# Mutating a minibinder against serine acetyltransferase

The target is serine acetyltransferase from Coriobacteriia, possibly a single domain of it: MRERYGLEIPCGAKIGPGFYLGHAFNITVNDAAVIGANCNLHKGVTIGQENRGGRKGVPVLGDCVWVGVNATIVGGITVGDDVLIAPGAYVNCNVPSHSIVLGNPCRIISRVNATDGYINRKVQLV

Starting binder: SIKFKELSPSLQKKFYEIYDRAAEELKKRGEEADFEIDENIEVLELFEKLVQIAASPEVLDMIMALYSLYQREQ

The predicted pose of the binder on its target:
Amino acid sequence: MRERYGLEIPCGAKIGPGFYLGHAFNITVNDAAVIGANCNLHKGVTIGQENRGGRKGVPVLGDCVWVGVNATIVGGITVGDDVLIAPGAYVNCNVPSHSIVLGNPCRIISRVNATDGYINRKVQLV
Amino acid sequence: SIKFKELSPSLQKKFYEIYDRAAEELKKRGEEADFEIDENIEVLELFEKLVQIAASPEVLDMIMALYSLYQREQ
Repeated sequence: MRERYGLEIPCGAKIGPGFYLGHAFNITVNDAAVIGANCNLHKGVTIGQENRGGRKGVPVLGDCVWVGVNATIVGGITVGDDVLIAPGAYVNCNVPSHSIVLGNPCRIISRVNATDGYINRKVQLV
Repeated sequence: SIKFKELSPSLQKKFYEIYDRAAEELKKRGEEADFEIDENIEVLELFEKLVQIAASPEVLDMIMALYSLYQREQ
């Protein structure tokens, strides 16, 4: 028997419709985070603040961002739309739309329809 | 960072299988892979290069599955 957890979202976080959690275990989302529509977060994911430097701030994620197990997204960066963030990736820089991101330090690969097959339950955007 | 030669034989075999499949698909499209697996290549670079030559969703899925397996072994 498998249970599906809803997201426990900090009061300040702004999250678009169609948000999905595979397993809501050990997921940390900063209360200033902005997350677009149809994003999926998996267990162990951190969306966190950077307190100093040129990347000071909290991430802004676009639509259709799939974030794999134990990935980290930190700082005042923008992640675009249709981005597949592989498990364990460490993301501390801007990520263009239509990308696959993997590794630590992360590597960004351009890919149209990067999240096809990974984000299956989408709500229509109006 | 970890190099290809430092991977288990099982992982190395999976990399070669995926590379061969990706290269075969490129060849059918009149293209060729722009690299060969060198034993001293860094594993993250190898994943990046494999994703870049993945012409089909099937090959990309194989790469991502291998990446997940690699992550568990770290």

All structures, and all verdicts on whether a mutation helps or harms binding, are computed rather than measured.

1. Problem: In the binder, Leu44 rests on the target's Gly103 and Gln52 grazes its Ile109. Binder Tyr67 covers target Ala86, Pro87 and Leu102 and hydrogen-bonds to the backbone of Pro87 and Gly103. How would you characterise the impact of L44Y/Q52V/Y67Q on the bound state? Solution: It is predicted to be greatly destabilised, so the starting binder remains the incumbent. No reliable pose emerges. Losing the ring at 67 may matter, but the mutations cannot be separated.

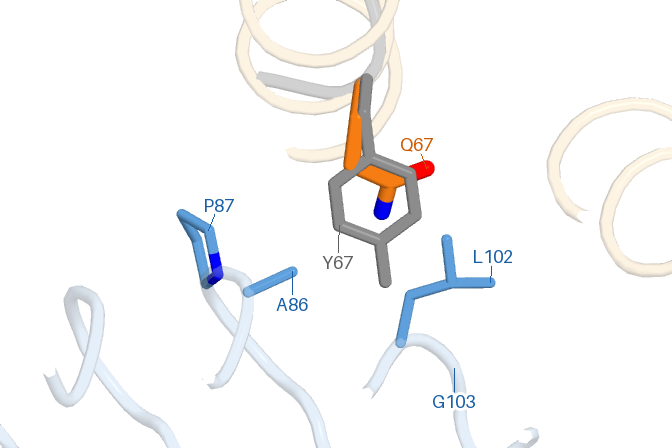
Y67Q overlaid on the earlier pose, with the old side chain gray, the new one orange, and target Ala86, Pro87, Leu102 and Gly103 blue. Dashes in these pictures mark polar contacts in a single prediction; the text goes by what most predictions agree on, which may be fewer bonds.

2. Problem: Binder Ser56, in a loop, brushes the target's Arg111, while Leu60, on helix 3, lies against target Ile100 and Arg111. Does S56E/L60W raise, lower or preserve binding? Solution: It lowers predicted binding, and the candidate is dropped. Its placement is uncertain; tryptophan may be too bulky for the space leucine fills.

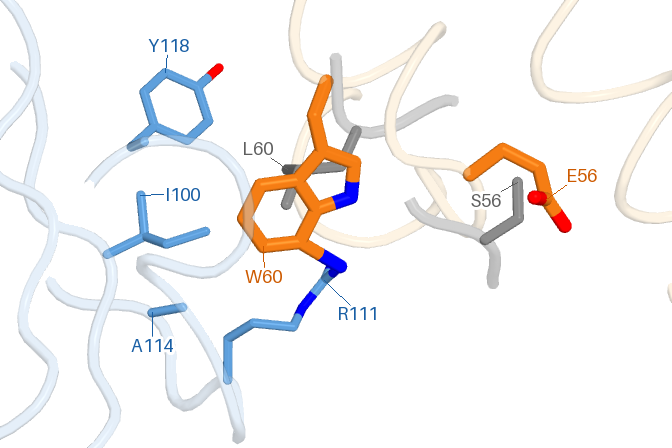
S56E/L60W beside target Ile100, Arg111, Ala114 and Tyr118.

3. Problem: Glu48, on binder helix 2, touches the target's Ile109 and forms a salt bridge with its Arg107; binder Ser56 skims target Arg111. Does E48M/S56K render the binder less effective? Solution: Yes, less effective in the prediction, and the incumbent stands. Without a dependable pose, repulsion between the new lysine and target Arg111 is only a guess.

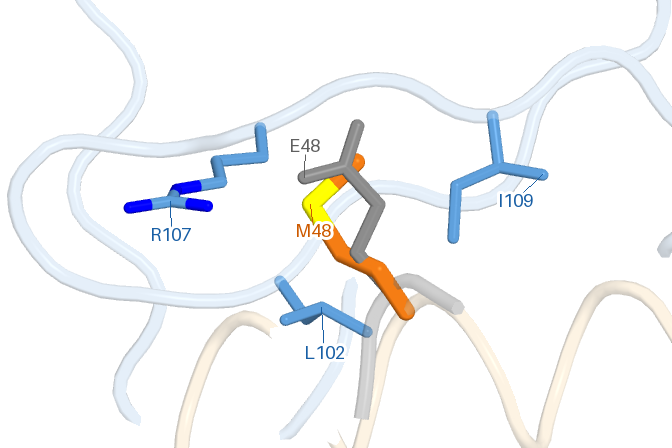
E48M with target Leu102, Arg107 and Ile109.

4. Problem: Binder Leu60 sits against the target's Ile100 and Arg111. With L60M, is binding tightened or loosened? Solution: Loosened, by the look of the model, so leucine stays. The more flexible methionine keeps the same partners, and binder Val51 gains a backbone hydrogen bond to target Arg111. These contacts do not explain the decline.

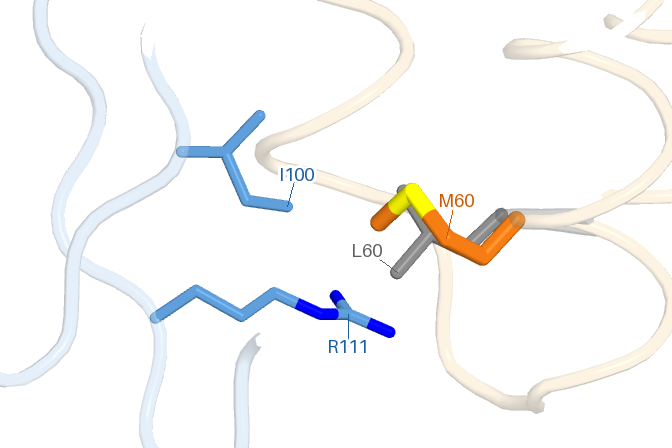
L60M with target Ile100 and Arg111.

5. Problem: Binder Leu44 touches target Gly103, Glu48 pairs with target Arg107, and Tyr67 packs and hydrogen-bonds around target Pro87. Should I expect L44Q/E48Q/Y67V to leave binding intact, or change it? Solution: Expect it roughly intact; the incumbent is kept. Gln44 makes only glancing contact, Gln48 hydrogen-bonds to target Arg107, and Val67 still meets target Pro87. Neither the salt bridge at 48 nor the tyrosine seems indispensable in this combination.

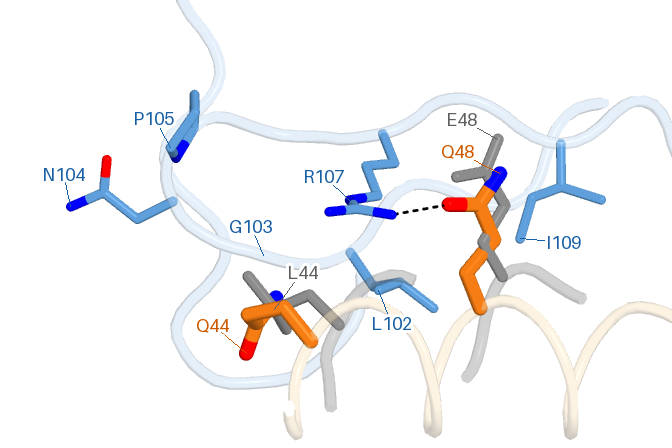
L44Q/E48Q near target Leu102, Gly103, Arg107 and Ile109.

6. Problem: Along binder helix 3, Leu60 meets target Ile100 and Arg111, Met64 meets target Leu84, Ala86 and Tyr118, and Tyr67 covers target Pro87. What verdict would you give L60Q/M64L/Y67S? Solution: Very unfavourable; predicted binding falls steeply and the candidate is discarded. It has no trustworthy pose. Polar glutamine and serine probably make a poor cover for this largely hydrophobic surface.

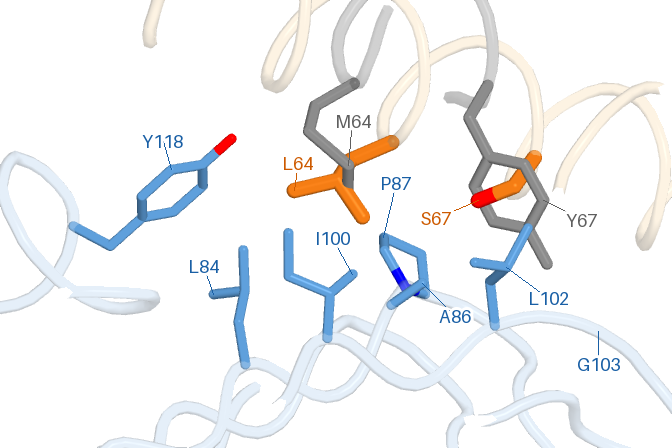
M64L/Y67S among target residues including Leu84, Ala86, Pro87 and Tyr118.

7. Problem: Binder Gln52 just reaches target Ile109, and Tyr67 bonds to the target backbone at Pro87 and Gly103. How would you characterise the impact of Q52W/Y67P on the bound state? Solution: The modelled state is severely destabilised, and neither mutation is kept. No clear pose is found. Proline lacks the amide hydrogen needed within a helix and may distort helix 3, though the large tryptophan could also contribute.

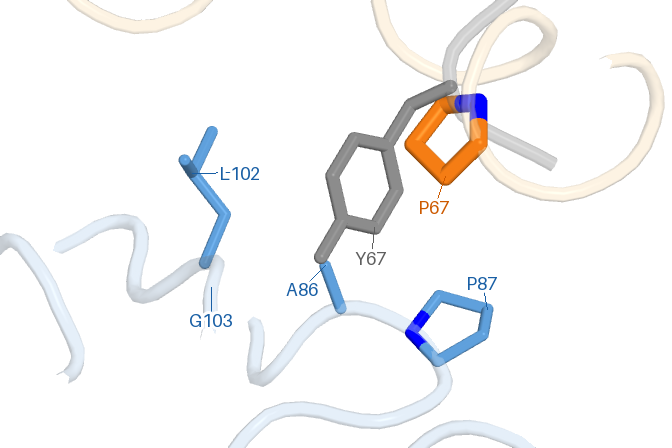
Y67P overlaid on the earlier pose, with target Ala86, Pro87, Leu102 and Gly103.

8. Problem: Ala33 lies in a binder loop without lasting target contact. Does A33P raise, lower or preserve binding? Solution: It approximately preserves predicted binding, and alanine stays. Proline also makes no steady contact, which presumably explains the indifference.

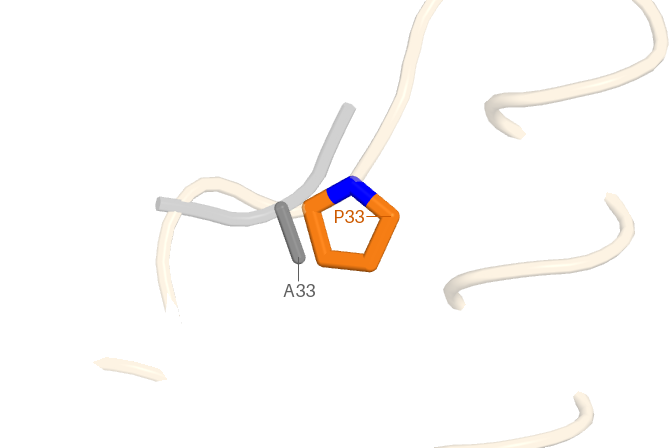
A33P, with no target residue near enough to draw.

9. Problem: Binder Glu48 touches target Ile109 and pairs with Arg107 nearby, while binder Met64 lies on target Leu84, Ala86 and Tyr118. Does E48A/M64F render the binder less effective? Solution: No, it is predicted to be far more effective, and becomes the incumbent. Ala48 touches target Arg107 without a salt bridge. Phe64 keeps target Leu84 and Ala86 and trades Tyr118 for Pro87 and Ile100, while binder Pro57 picks up that tyrosine. The flat ring plausibly fills this hydrophobic patch better, although the mutations are tested together.

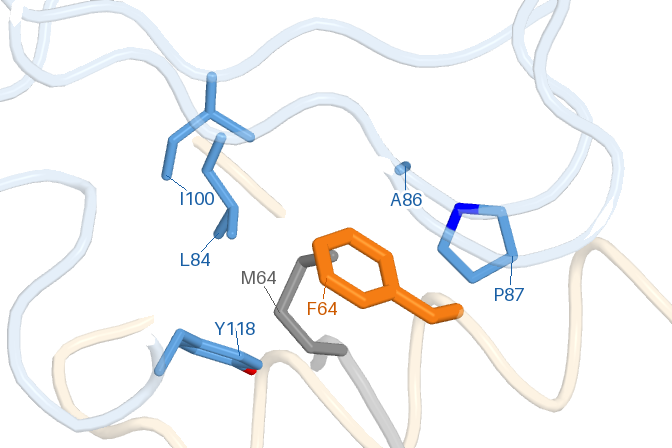
M64F with target Leu84, Ala86, Pro87, Ile100 and Tyr118.

10. Problem: Binder Glu6, in a loop, has no steady partner on the target, and Leu60 now rests on target Ile100. With E6D/L60M, is binding tightened or loosened? Solution: Loosened, according to the prediction, so the incumbent holds. Asp6 stays unengaged and Met60 adds target Tyr118. On binder helix 2, Phe47, Ala48 and Gln52 lose packing, which may outweigh the gains elsewhere.

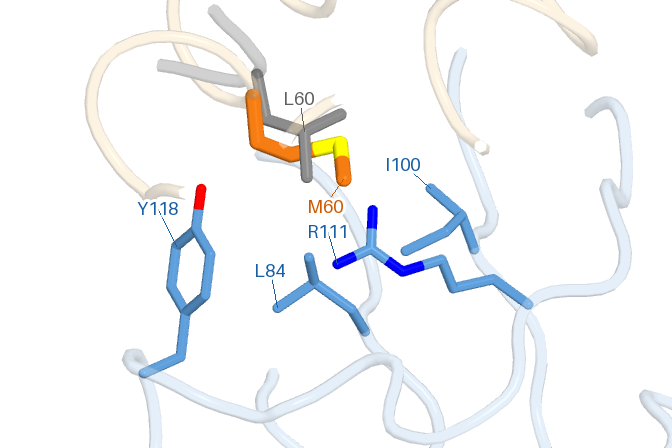
L60M with target Leu84, Ile100, Arg111 and Tyr118.

11. Problem: On binder helix 2, Glu45 forms a salt bridge with target Arg107 and Gln52 leans on target Ile109. Should I expect E45Y/Q52T to leave binding intact, or change it? Solution: Expect a large change for the worse; the candidate is rejected. Tyr45 and Thr52 scarcely reach those partners, and binder Ala48 loses the arginine too. The helix seems to give up its hold on this target strand with nothing in return.

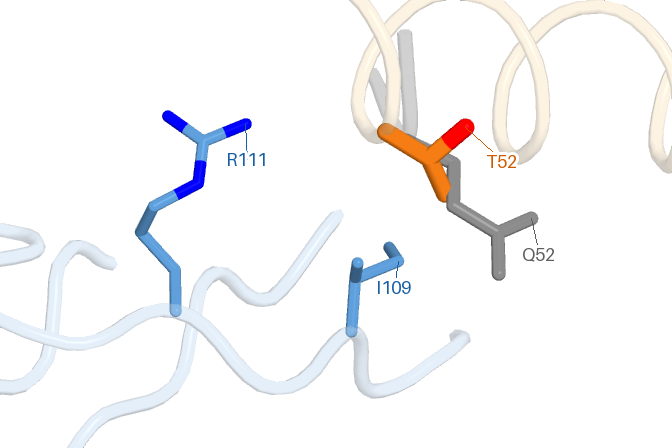
Q52T with target Ile109 and Arg111.

12. Problem: Binder Leu44 skims the target around Gly103 and Arg107, Glu45 pairs with that arginine, and Glu58 has no steady target contact. What verdict would you give L44E/E45K/E58P? Solution: Favourable; predicted binding goes up, making this the incumbent. Glu44 takes over the salt bridge to target Arg107 and adds a backbone hydrogen bond to it, while Lys45 and Pro58 make no lasting contact. Binder Gln52 now bonds to the backbone of target Ser110. The acid may be better placed at 44, and proline may suit the beginning of helix 3.

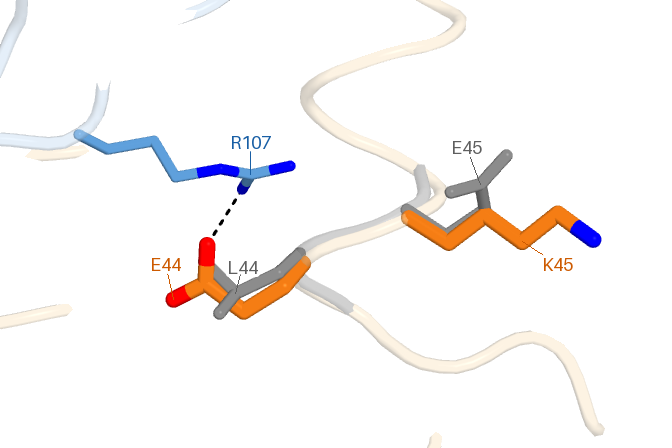
L44E/E45K beside target Arg107, with the old binder overlaid on the new pose.

13. Problem: Binder Ala54, in a loop, makes a backbone hydrogen bond to target Arg111, Asp61 bonds to target Tyr118, and Tyr67 touches target Leu102, Gly103 and Arg107. How would you characterise the impact of A54V/D61S/Y67I on the bound state? Solution: Its computed stability is essentially unaltered, and the incumbent stays. Val54 and Ser61 maintain those bonds, but Ile67 makes only faint contact and binder Glu44 loses its bonds to target Arg107. New packing against target Trp66, Ile100 and Ile109 may compensate.

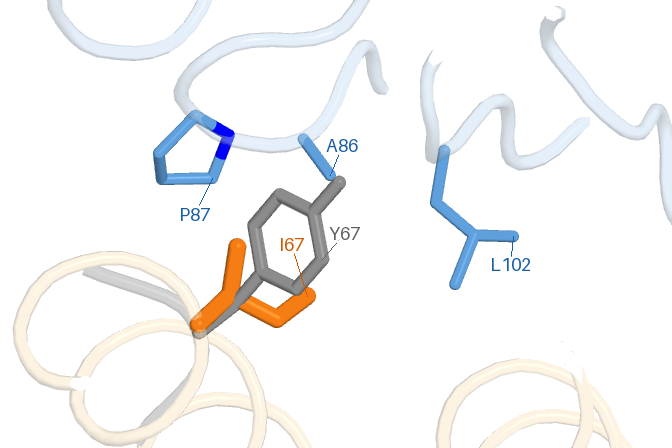
Y67I with target Ala86, Pro87 and Leu102, the old binder overlaid on the new pose.

14. Problem: Binder Phe47 grazes target Ile109, and Ala54 has its backbone bond to target Arg111. Does F47L/A54D raise, lower or preserve binding? Solution: It lowers predicted binding sharply and is not carried forward. Leu47 settles against target Leu102 and Ile109, but Asp54 loses the bond despite a charge complementary to arginine. That loss is the likelier cause, since the candidate with valine here kept the bond and held level.

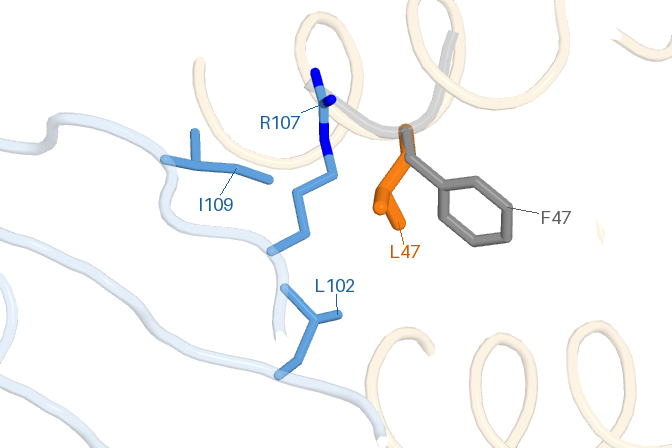
F47L with target Leu102, Arg107 and Ile109.

15. Problem: Binder Ala48 now rests on target Ile109. Does the reversion A48E render the binder less effective? Solution: No; it is predicted to be about equally effective, and alanine is retained. Glu48 regains its salt bridge with target Arg107, perhaps redundantly given binder Glu44. This hints that Phe64 supplied most of the gain in candidate 9.

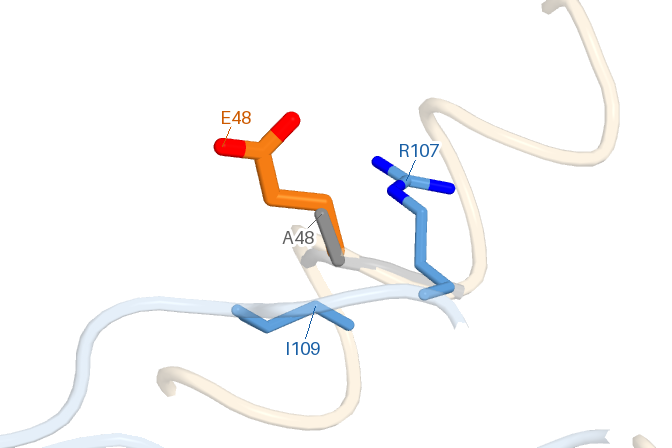
A48E with target Arg107 and Ile109.

16. Problem: In the present incumbent, Leu60 touches target Ile100 and Tyr118. With L60M, is binding tightened or loosened? Solution: Tightened, by the look of the model, and the candidate becomes the incumbent. Met60 keeps these partners, and binder Val51 regains target Ile100. The same mutation appeared in unsuccessful candidates 4 and 10, so its value seems to depend on its surroundings; methionine's own contacts do not explain the reversal.

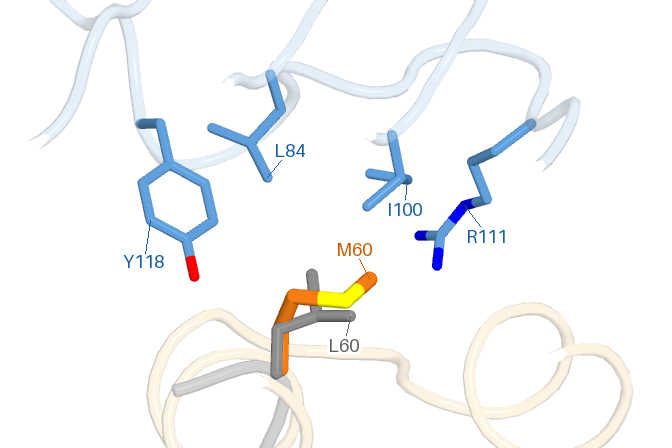
L60M beside target Leu84, Ile100, Arg111 and Tyr118.

17. Problem: Binder Phe64 nestles among target Leu84, Ala86, Pro87, Ile100 and Leu102, while binder Tyr67 meets target Leu102, Gly103 and Arg107. Should I expect F64Y/Y67F to leave binding intact, or change it? Solution: Expect it to become much worse; the incumbent is unchanged. The candidate cannot be placed reliably. Since candidates 5 and 13 tolerated losing the hydroxyl at 67, the likelier trouble is pushing one into the hydrophobic patch around 64.

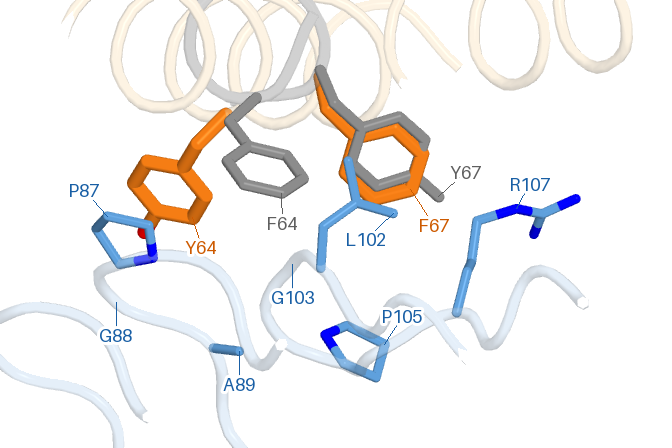
F64Y/Y67F near target residues including Pro87, Leu102, Gly103 and Arg107.

18. Problem: Binder Gln52 hydrogen-bonds to the backbone of target Ser110. What verdict would you give Q52Y? Solution: Unfavourable; computed binding goes down, so glutamine stays. Tyr52 loses the bond and only brushes target Arg111. A rigid ring probably cannot reach the strand backbone as the flexible amide does.

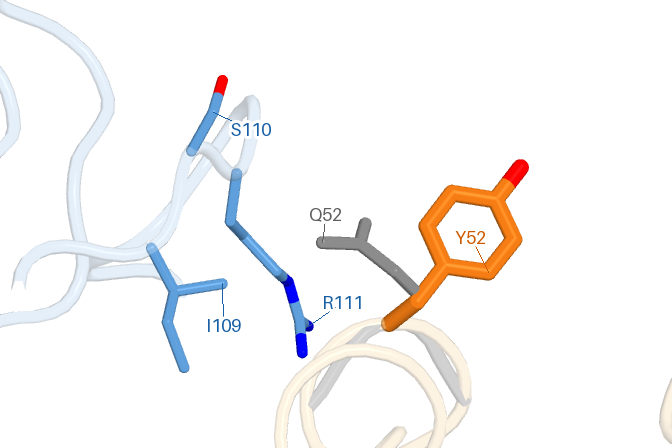
Q52Y with target Ile109, Ser110 and Arg111.

19. Problem: Binder Glu44 holds target Arg107 by a salt bridge and a backbone hydrogen bond, and Phe64 fills the patch around target Leu84 and Ile100. How would you characterise the impact of E44L/F64M on the bound state? Solution: It is predicted to be strongly destabilised, and both reversions are dropped. Leu44 touches target Arg107 without either bond, and Met64 exchanges target Ile100 for Tyr118. Both losses plausibly matter, though their shares are unknown.

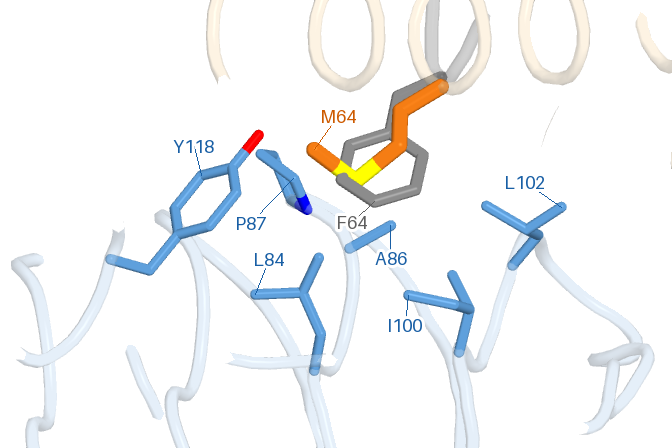
F64M with target Leu84, Ala86, Pro87, Ile100, Leu102 and Tyr118.

The best design overall is candidate 16, which carries L44E/E45K/E48A/E58P/L60M/M64F. It is predicted to bind far better than the starting binder, through a confidently modelled interface.

Final binder: SIKFKELSPSLQKKFYEIYDRAAEELKKRGEEADFEIDENIEVEKLFAKLVQIAASPPVMDMIFALYSLYQREQ

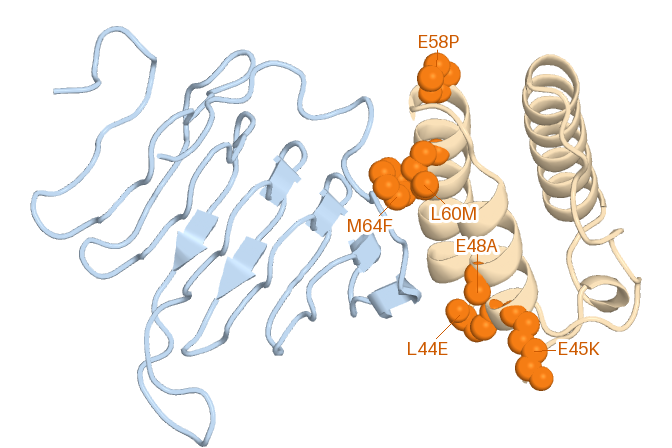
The final complex, with the target pale blue, the binder pale orange, and side chains that differ from the start as orange spheres.

The predictions favour a hydrophobic centre on the binder. Phenylalanine at 64 covers target Leu84, Ala86, Pro87, Ile100 and Leu102, supported by binder Val51 on target Ile100 and Ile109. Position 60 suits leucine or methionine, depending on its neighbours.

Around that centre, they favour well-placed polar contacts: an acid at 44 for target Arg107, glutamine at 52 for the backbone of target Ser110, and a small nonpolar residue at 54 that keeps the backbone bond to target Arg111. Binder Pro57 and Asp61 engage target Tyr118, while binder Tyr67 and Gln71 meet the target loop around Gly103. Position 48 is permissive, and 67 accepts valine or isoleucine in some combinations.

They disfavour tyrosine at 52 and, on evidence from combined mutations, tyrosine at 64, aspartate at 54, tryptophan or glutamine at 60, and proline, serine or glutamine at 67.